Changing a nanobody against a DUF4258 domain protein

The starting design is a 126-residue nanobody that sits across the strands of its target, a DUF4258 domain-containing protein from Planctomycetia, and reaches onto the nearby loops. None of these binders has been made or tested, so the structures and binding effects are all computed.

Target sequence: MLFTQICWDLDDDPHGNVQHIADHDVSKEEVEEVLGHPEGIERSRSSGLLIAFGETTTGRLLAVVYEKIDDLCVYPVTAYEVE

Starting binder: DVQLVESGGGLVQAGGSLRLSCAASGFTFSDSLMYWGRQAPGKGREWVSGINSDGSSTAYASSVKGRFTISRDNAKNTLYLQMNNLKPEDTALYYCVKVEIDESPPYRDFELYQYWGQGTQVTVSS

Predicted structure:
């Protein structure tokens, strides 16, 4: 595991990552499940952002796009259920 | 244009094995996140296994972990799924999927697209 904290914007920030991810029917908790125990990781060649993919405890496969802010913290940018 | 062509399905007895292949063209396969999905009769689609672009990371649905192995051969533009100890519950149309993240918008507006093959039927008899 390359980080110990996940950086969230305020829950009610309409421009924050919590609301953006919720618009895709993905919760903070589901993102944390995947980022804490990712099944696999991919790096975007064009942006350098990271994509963690993994199954939630409810059996959903998520792709979580995130970036490293520093050595210990990551910022979830967006997330999607992979059907 | 993205083309994904699956093969290797068939009828197999429970406990048996099959190896599925997916021939990919129309995109840079070695740069792409790929996965296998399946759809059983009367059910929605479900993911099975995924693999990152260089094959260094793999993921498995809990229902197949320990029985299925995903792999890729980037020199042949081919994705594979080795399925062992097959069960009747594994009966489904299996399809490979290319995942693309559209990075043309600002990165908070990225969109994920999925490109599907036509599928290959796997039928597991008891």
């Amino acid at each position: 595991m390359l980080f110990t904290q996940i950086c969230w914007d305020l829950d009610d920030d309409p421009h924050g990552n919590v609301q953006h991810i919720a618009d895709h029917d993905v919760s903070k908790e589901e993102v944390e499940e995947v980022l804490g125990h990712p099944e696999g990781i991919e790096r975007s060649r064009s942006s350098g952002l990271l994509i963690a993919f993994g199954e939630t405890t409810t059996g959903r496969l998520l792709a979580v796009v995130y970036e490293k802010i520093d050595d210990l913290c990551v910022y979830p940018v967006t997330a999607y259920e992979v059907e | 244009d993205v083309q994904l062509v699956e093969s290797g399905g068939g009828l197999v007895q429970a406990g048996g094995s099959l190896r599925l292949s997916c021939a990919a063209s129309g995109f840079t396969f070695s740069d792409s996140l790929m996965y296998w999905g399946r759809q059983a009769p009367g059910k929605g689609r479900e993911w099975v296994s995924g693999i990152n672009s260089d094959g260094s990371s793999t993921a498995y649905a809990s229902s197949v972990k320990g029985r299925f192995t995903i792999s890729r051969d980037n020199a042949k533009n081919t994705l594979y799924l080795q399925m062992n100890n097959l069960k009747p519950e594994d009966t489904a149309l299996y399809y490979c999927v290319k995942v693309e993240i559209d990075e043309s918008p600002p990165y908070r507006d990225f969109e994920l697209y999925q490109y599907w093959g036509q599928g290959t039927q796997v039928t597991v008899s008891s």

Numbering runs sequentially along each chain, with no antibody scheme. The binder's CDR1 and CDR2 gather around the target's Phe53 and the strand from Glu39 to Glu42, while its framework Trp47 lies against the target's Glu55 and Leu61. CDR3 covers the target's Leu49, Ile51, Val77 and Tyr80 and hydrogen bonds to a serine-rich loop.

Mutant 1. The change is Tyr35Arg, in CDR1, where the tyrosine rests against the target's Val82 and Glu83. This mutant is predicted to bind less tightly than the starting design. It has no reliable modelled pose, so the contacts cannot tell us why.

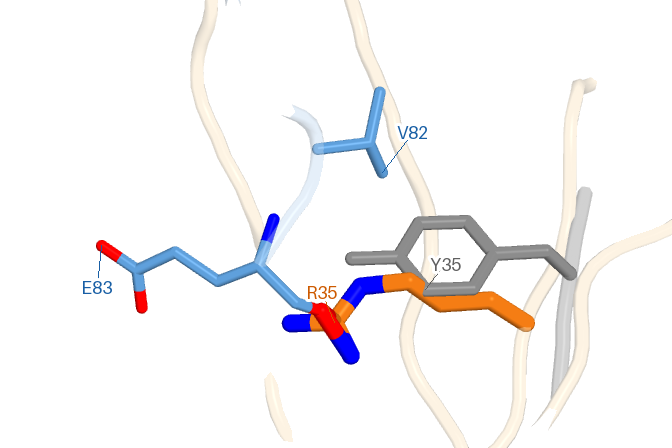
Tyr35Arg beside the target's Val82 and Glu83, with the old side chain gray, the new one orange and target residues blue. In every panel, a dashed line is a polar contact in that particular model; the text goes by what most predictions agree on, which may be fewer bonds.

Mutant 2. The binder is altered by Leu33Pro + Glu103Lys. Leu33 in CDR1 lies on the target's Phe53, and Glu103 in CDR3 hydrogen bonds to the target's Ser44, Ser46 and Ser47. The predicted grip is greatly loosened, and no dependable pose emerges. Proline may distort the backbone, and lysine cannot accept hydrogen bonds as glutamate does, but either change could be responsible.

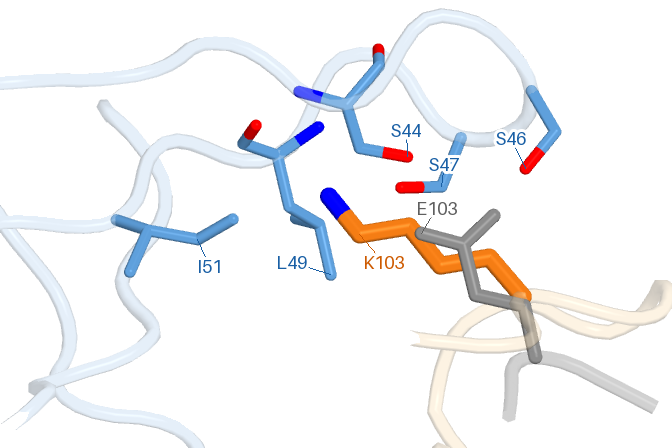
Glu103Lys, laid onto the earlier design's pose, with the target's Ser44, Ser46, Ser47, Leu49 and Ile51.

Mutant 3. Gly50Leu adds a side chain at a CDR2 position that only grazes the target's Phe53. Carrying it, the binder is expected to attach more firmly, and the change is kept. Leu50 packs against that ring, probably filling space that glycine leaves empty. Elsewhere, the binder's Arg108 gains a salt bridge to the target's Glu67, while its Ala59 and Tyr107 lose some packing.

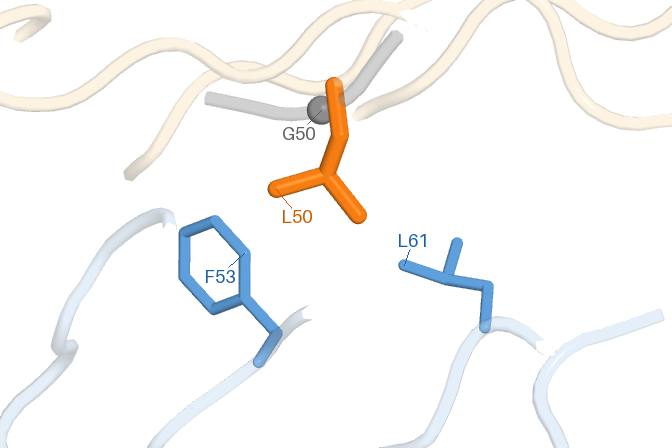
Gly50Leu with the target's Phe53 and Leu61.

Mutant 4. Ser57Asp replaces a CDR2 serine that sits against the target's Gly40. Predicted binding is improved, making this the best design so far. Asp57 keeps that contact and adds a hydrogen bond to the backbone of the target's Ile41, likely because a carboxylate is a good partner for an exposed backbone NH. The binder's Leu50 now also reaches the target's Leu61, and its Ala59 returns to the target's Phe53.

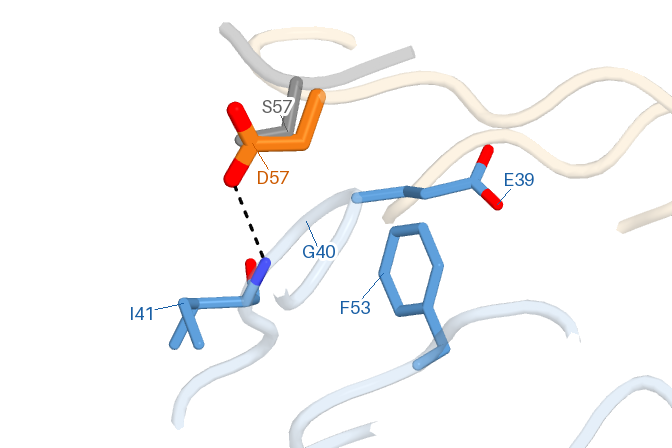
Ser57Asp with the target's Glu39, Gly40, Ile41 and Phe53.

Mutant 5. Tyr35Arg is tried again, now alongside the binder's Leu50 and Asp57. Here the tyrosine touches the target's Val82 and hydrogen bonds to the backbone of its Glu83. The mutant is predicted to bind more tightly than the best design so far, and takes its place. Arg35 retains both interactions and also packs against Glu83, although the binder's Asp31 lets go of the target's Arg45. Given mutant 1, arginine's benefit seems to depend on the CDR2 changes already made.

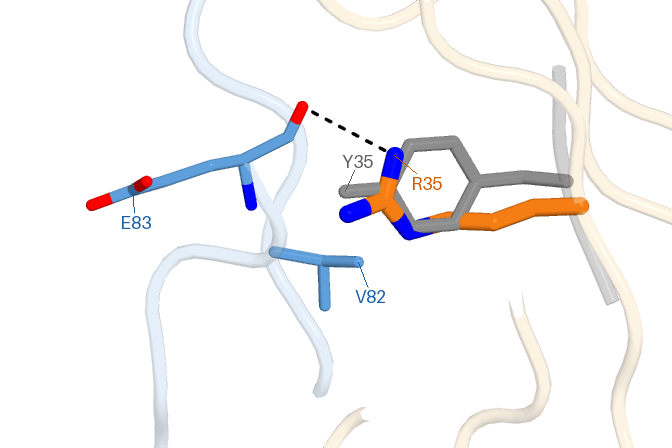
Tyr35Arg next to the target's Val82 and Glu83.

Mutant 6. Asn52Gln lengthens a CDR2 residue that hydrogen bonds to the backbone of the target's Ile41 and lies against its Glu42 and Phe53. The modelled grip is much weaker. Gln52 keeps the hydrogen bond but leaves Phe53, and the binder's Leu50 and Asp57 also lose packing. New polar contacts elsewhere do not compensate, which suggests that the extra methylene disturbs a snug cluster.

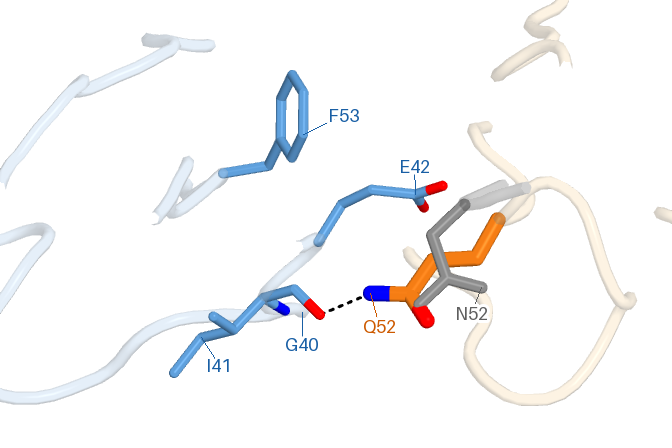
Asn52Gln with the target's Gly40, Ile41, Glu42 and Phe53.

Mutant 7. Leu33Phe puts a ring where leucine now touches the target's Glu42 and Phe53. With it, the binder is expected to attach far less firmly. Phe33 contacts only Phe53, and the binder's Asn52 loses both its backbone hydrogen bond and its own contact with Phe53. The larger side chain probably crowds its neighbour out of place.

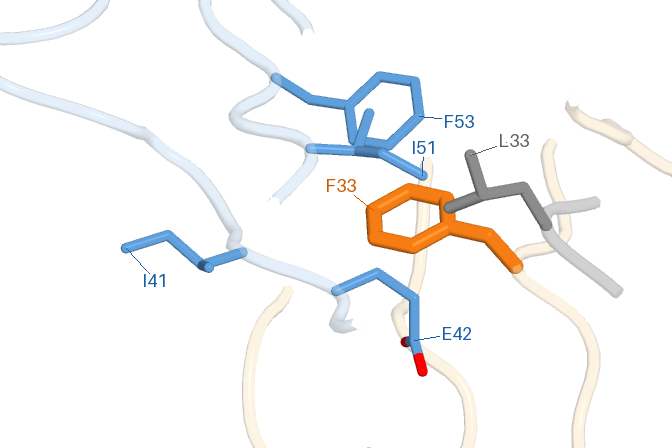
Leu33Phe with the target's Ile41, Glu42, Ile51 and Phe53.

Mutant 8. Ile101Val shortens a CDR3 residue nestled against the target's Ile51, Val65 and Tyr80. Computed binding is impaired. Val101 no longer reaches Tyr80, and the binder's Phe110 comes away from the target's Val65. This hydrophobic patch seems to need the full length of isoleucine.

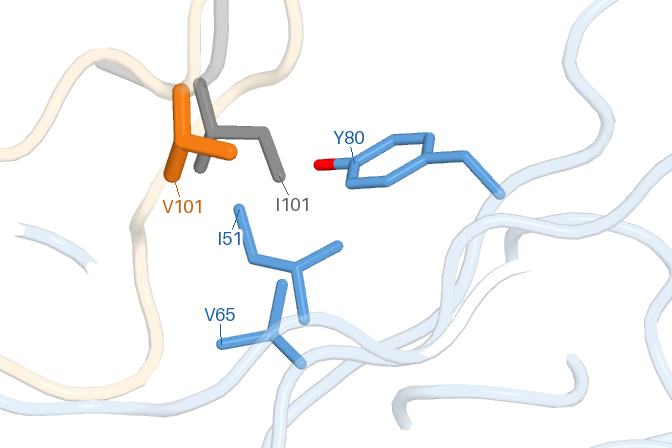
Ile101Val with the target's Ile51, Val65 and Tyr80.

Mutant 9. The changes are Thr58Asn + Glu103Thr. Thr58 in CDR2 just skims the target's Glu39 and Phe53, while Glu103 hydrogen bonds to the target's serine loop. This mutant is predicted to bind more tightly than the best design so far, and both changes carry forward. Asn58 stays peripheral, while Thr103 bonds to the same serines and also packs against the target's Ser44. The binder's Asp31 regains its salt bridge, and its Arg108 loses a hydrogen bond to the target's His20. A compact hydroxyl side chain may suit the loop, but neither change is tested alone.

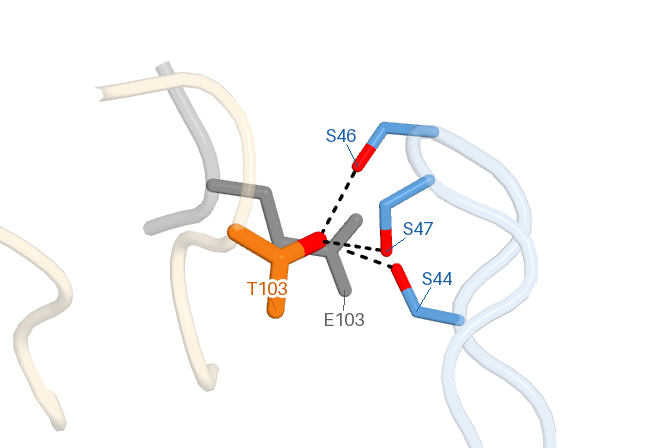
Glu103Thr with the target's Ser44, Ser46 and Ser47.

Mutant 10. The binder is altered by Glu111Asn + Gln114His, both in CDR3. Glu111 hardly meets the target's Tyr80, and Gln114 only brushes the target's Val82 and Glu83. The predicted grip is sharply loosened. Asn111 makes a hydrogen bond to Tyr80 through its backbone and His114 remains marginal, so the contacts do not explain the loss.

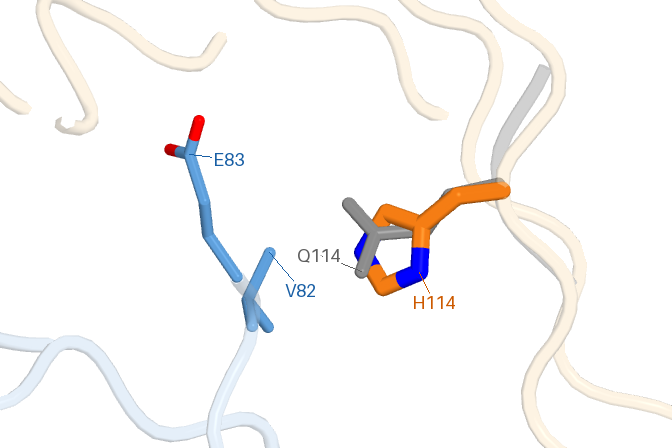
Gln114His with the target's Val82 and Glu83.

Mutant 11. Next is Asp57Thr + Leu112Val. Asp57 touches the target's Gly40 and bonds to its Ile41 backbone, while Leu112 in CDR3 leans on the target's Tyr80. Carrying the pair, the binder is expected to attach much less firmly. Both new residues keep their packing partners, but Thr57 lacks the hydrogen bond, and the binder's Trp47 and Leu50 lose contacts too. The missing bond is a plausible cause, though the smaller Val112 may share the blame.

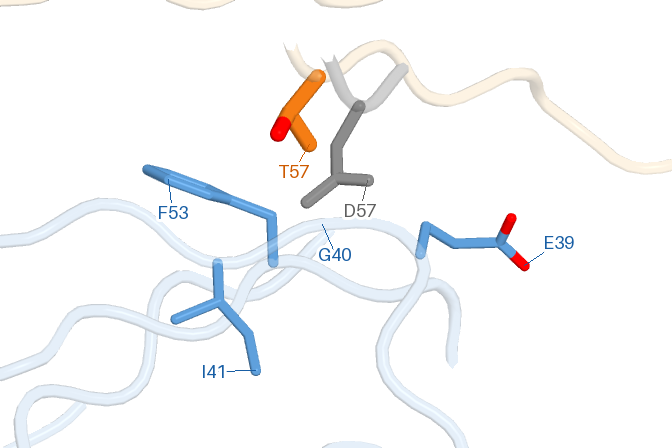
Asp57Thr with the target's Glu39, Gly40, Ile41 and Phe53.

Mutant 12. In Thr103Glu + Phe110Leu, the threonine is the one holding the target's serine loop. Phe110, also in CDR3, covers the target's Leu49, Val65, Val77 and Thr78 and bonds through its backbone to the target's Tyr80. Predicted binding is impaired. Glu103 keeps the hydrogen bonds without the packing, and Leu110 retains only Thr78 and the backbone bond. Leucine looks too small for this patch, but its effect cannot be separated from the reversion.

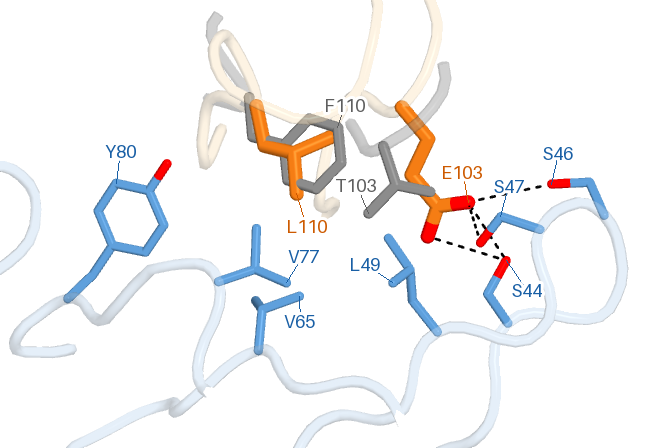
Thr103Glu + Phe110Leu with the target's Ser44, Ser46, Ser47, Leu49, Val65, Val77 and Tyr80.

Mutant 13. Ala59Glu changes a CDR2 residue tucked against the target's Glu39 and Phe53. The mutant is predicted to bind far less tightly than the best design so far. With no trustworthy pose, I can only infer that a longer, acidic side chain is cramped here and repelled by Glu39.

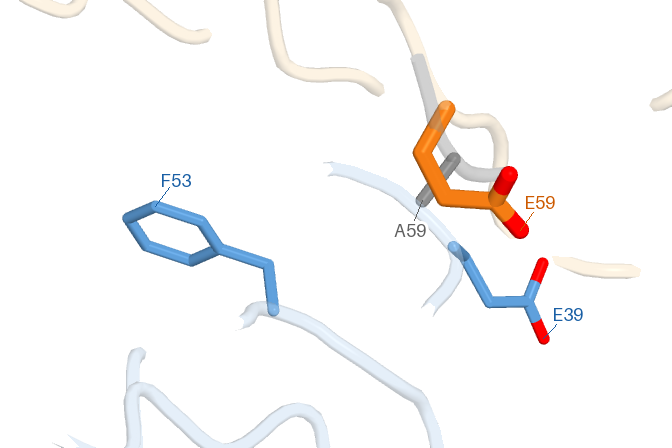
Ala59Glu with the target's Glu39 and Phe53.

Mutant 14. Asp57Asn removes the charge from the residue that meets the target's Gly40 and Ile41 backbone. The computed grip is loosened. Asn57 makes the same contacts, so they alone do not account for it. A charged acceptor may form the stronger hydrogen bond, which would also fit the serine and threonine results.

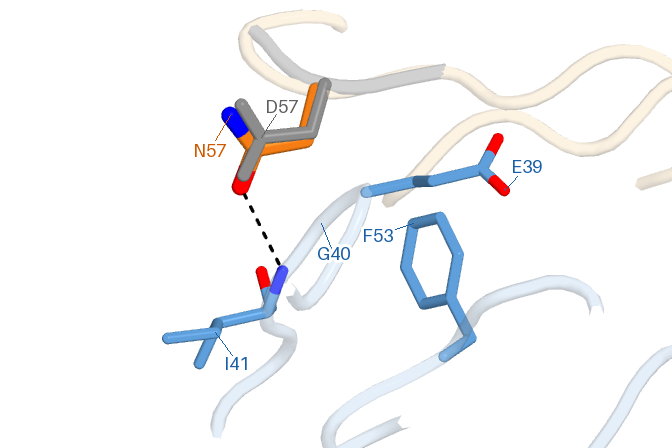
Asp57Asn with the target's Glu39, Gly40, Ile41 and Phe53.

Mutant 15. Glu111Trp places a large ring at a position with only glancing contact to the target's Tyr80. The binder is expected to attach less firmly. Trp111 gains no real contact, and the adjacent Phe110 slips off the target's Thr78. As in mutant 10, replacing this glutamate may unsettle the shape of CDR3.

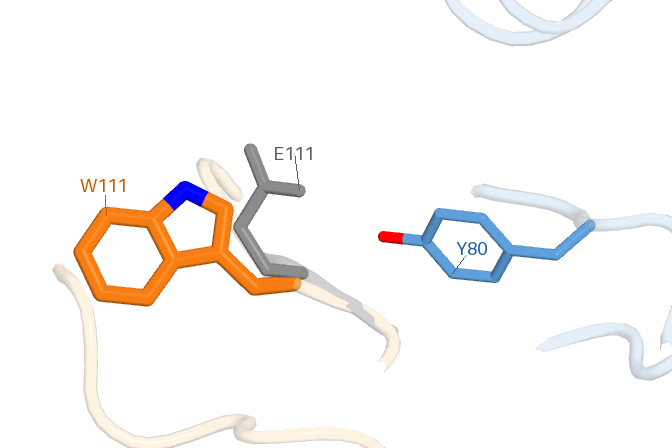
Glu111Trp with the target's Tyr80.

Mutant 16. Asp31Asn neutralizes a CDR1 residue that packs against the target's Arg45 and forms a salt bridge with it. Predicted binding is roughly preserved, and the change is not kept. Asn31 still lies against Arg45 and hydrogen bonds to it, apparently an adequate substitute for the charge pair.

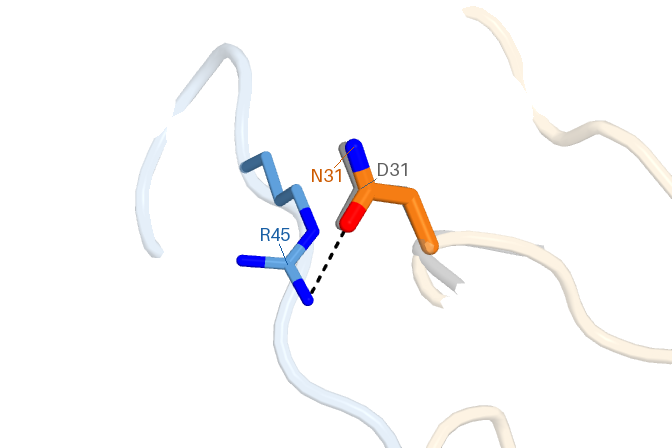
Asp31Asn with the target's Arg45.

Mutant 17. Arg35Tyr restores the original residue where arginine rests on the target's Val82 and Glu83. This mutant is predicted to bind less tightly than the best design so far. Tyr35 touches the same residues, but the binder's Ser62 loses a hydrogen bond to the target's Glu55, and its Thr103 stops packing on the target's Ser44. With the CDR2 changes present, arginine may seat the binder better, perhaps helped by the acidic Glu83.

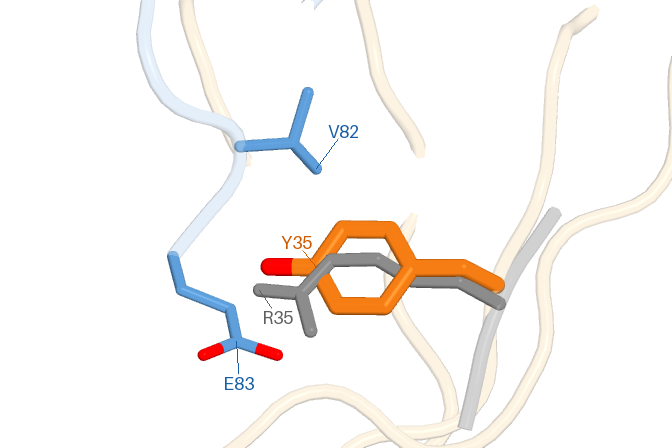
Arg35Tyr with the target's Val82 and Glu83.

Mutant 18. Arg108Ser trims a CDR3 residue that is well connected in the starting design but now only skirts the target's His15 and His20. The modelled grip is about as it was, and the arginine stays. Ser108 just grazes His20, while the binder's Tyr107 picks up a hydrogen bond to the target's Glu67. The arginine evidently contributes little by this stage.

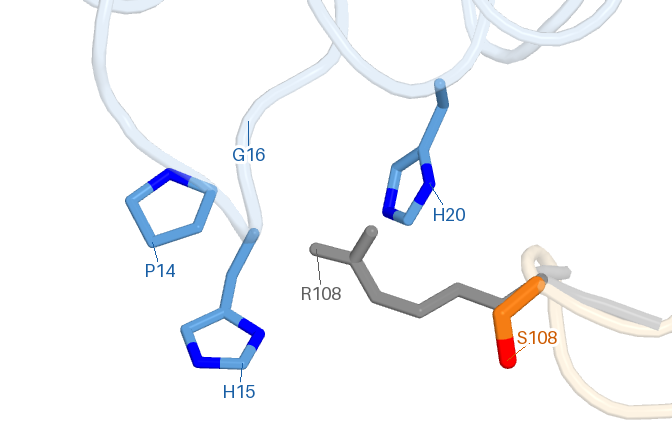
Arg108Ser with the target's Pro14, His15, Gly16 and His20.

Mutant 19. Leu33Asn makes the side chain against the target's Glu42 and Phe53 polar. Carrying it, the binder is expected to attach much less firmly, and no convincing pose is found. Together with the phenylalanine and proline mutants, this suggests that the site needs both leucine's shape and its hydrophobicity.

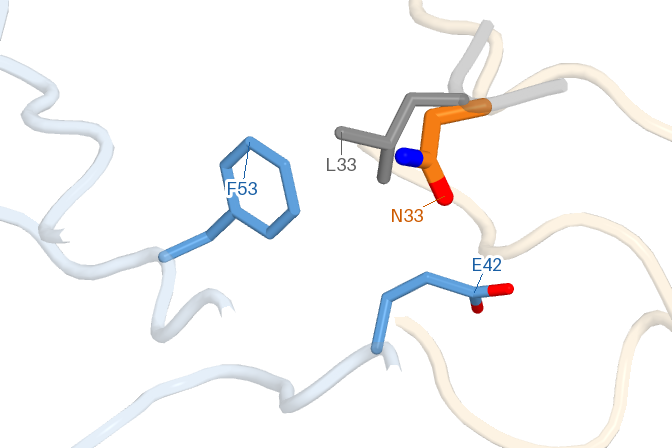
Leu33Asn with the target's Glu42 and Phe53.

The best design overall is mutant 9, carrying Tyr35Arg + Gly50Leu + Ser57Asp + Thr58Asn + Glu103Thr. It is predicted to bind far more tightly than the starting design, with a confidently modelled interface.

Final binder: DVQLVESGGGLVQAGGSLRLSCAASGFTFSDSLMRWGRQAPGKGREWVSLINSDGSDNAYASSVKGRFTISRDNAKNTLYLQMNNLKPEDTALYYCVKVEIDTSPPYRDFELYQYWGQGTQVTVSS

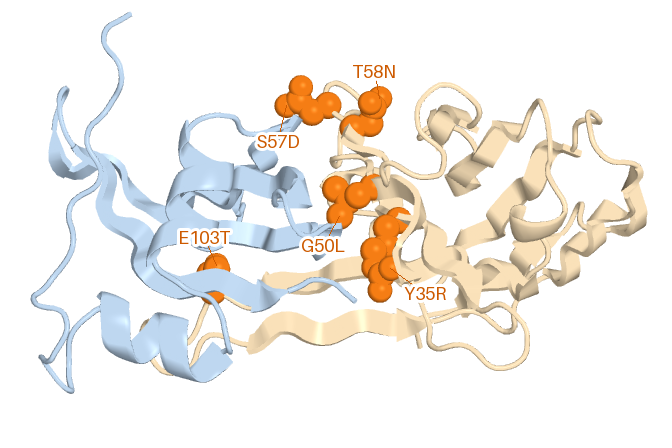
The final complex, with the target pale blue, the binder pale orange and the side chains that differ from the start shown as orange spheres.

For this target, the predictions favor close-fitting cover of two hydrophobic patches. Around the target's Phe53 and Leu61, that means leucines at binder positions 33 and 50 and a small alanine at 59. Over the target's Leu49, Ile51, Val65, Val77 and Tyr80, it means isoleucine at binder position 101 and probably phenylalanine at 110.

Along the edges, the predictions favor short polar side chains: the binder's Asn52 and Asp57 for the target's Ile41 backbone, and tentatively its Thr103 for the serine loop. Arginine at binder position 35 is preferred beside the target's Val82 and Glu83, but only after the CDR2 changes. The charges on the binder's Asp31 and Arg108 each appear dispensable.

The predictions argue against extra bulk at binder positions 33 and 52, a polar residue at 33, glutamate at 59 and shortening at 101. They also favor leaving the binder's Glu111 alone, even though it has so little contact with the target.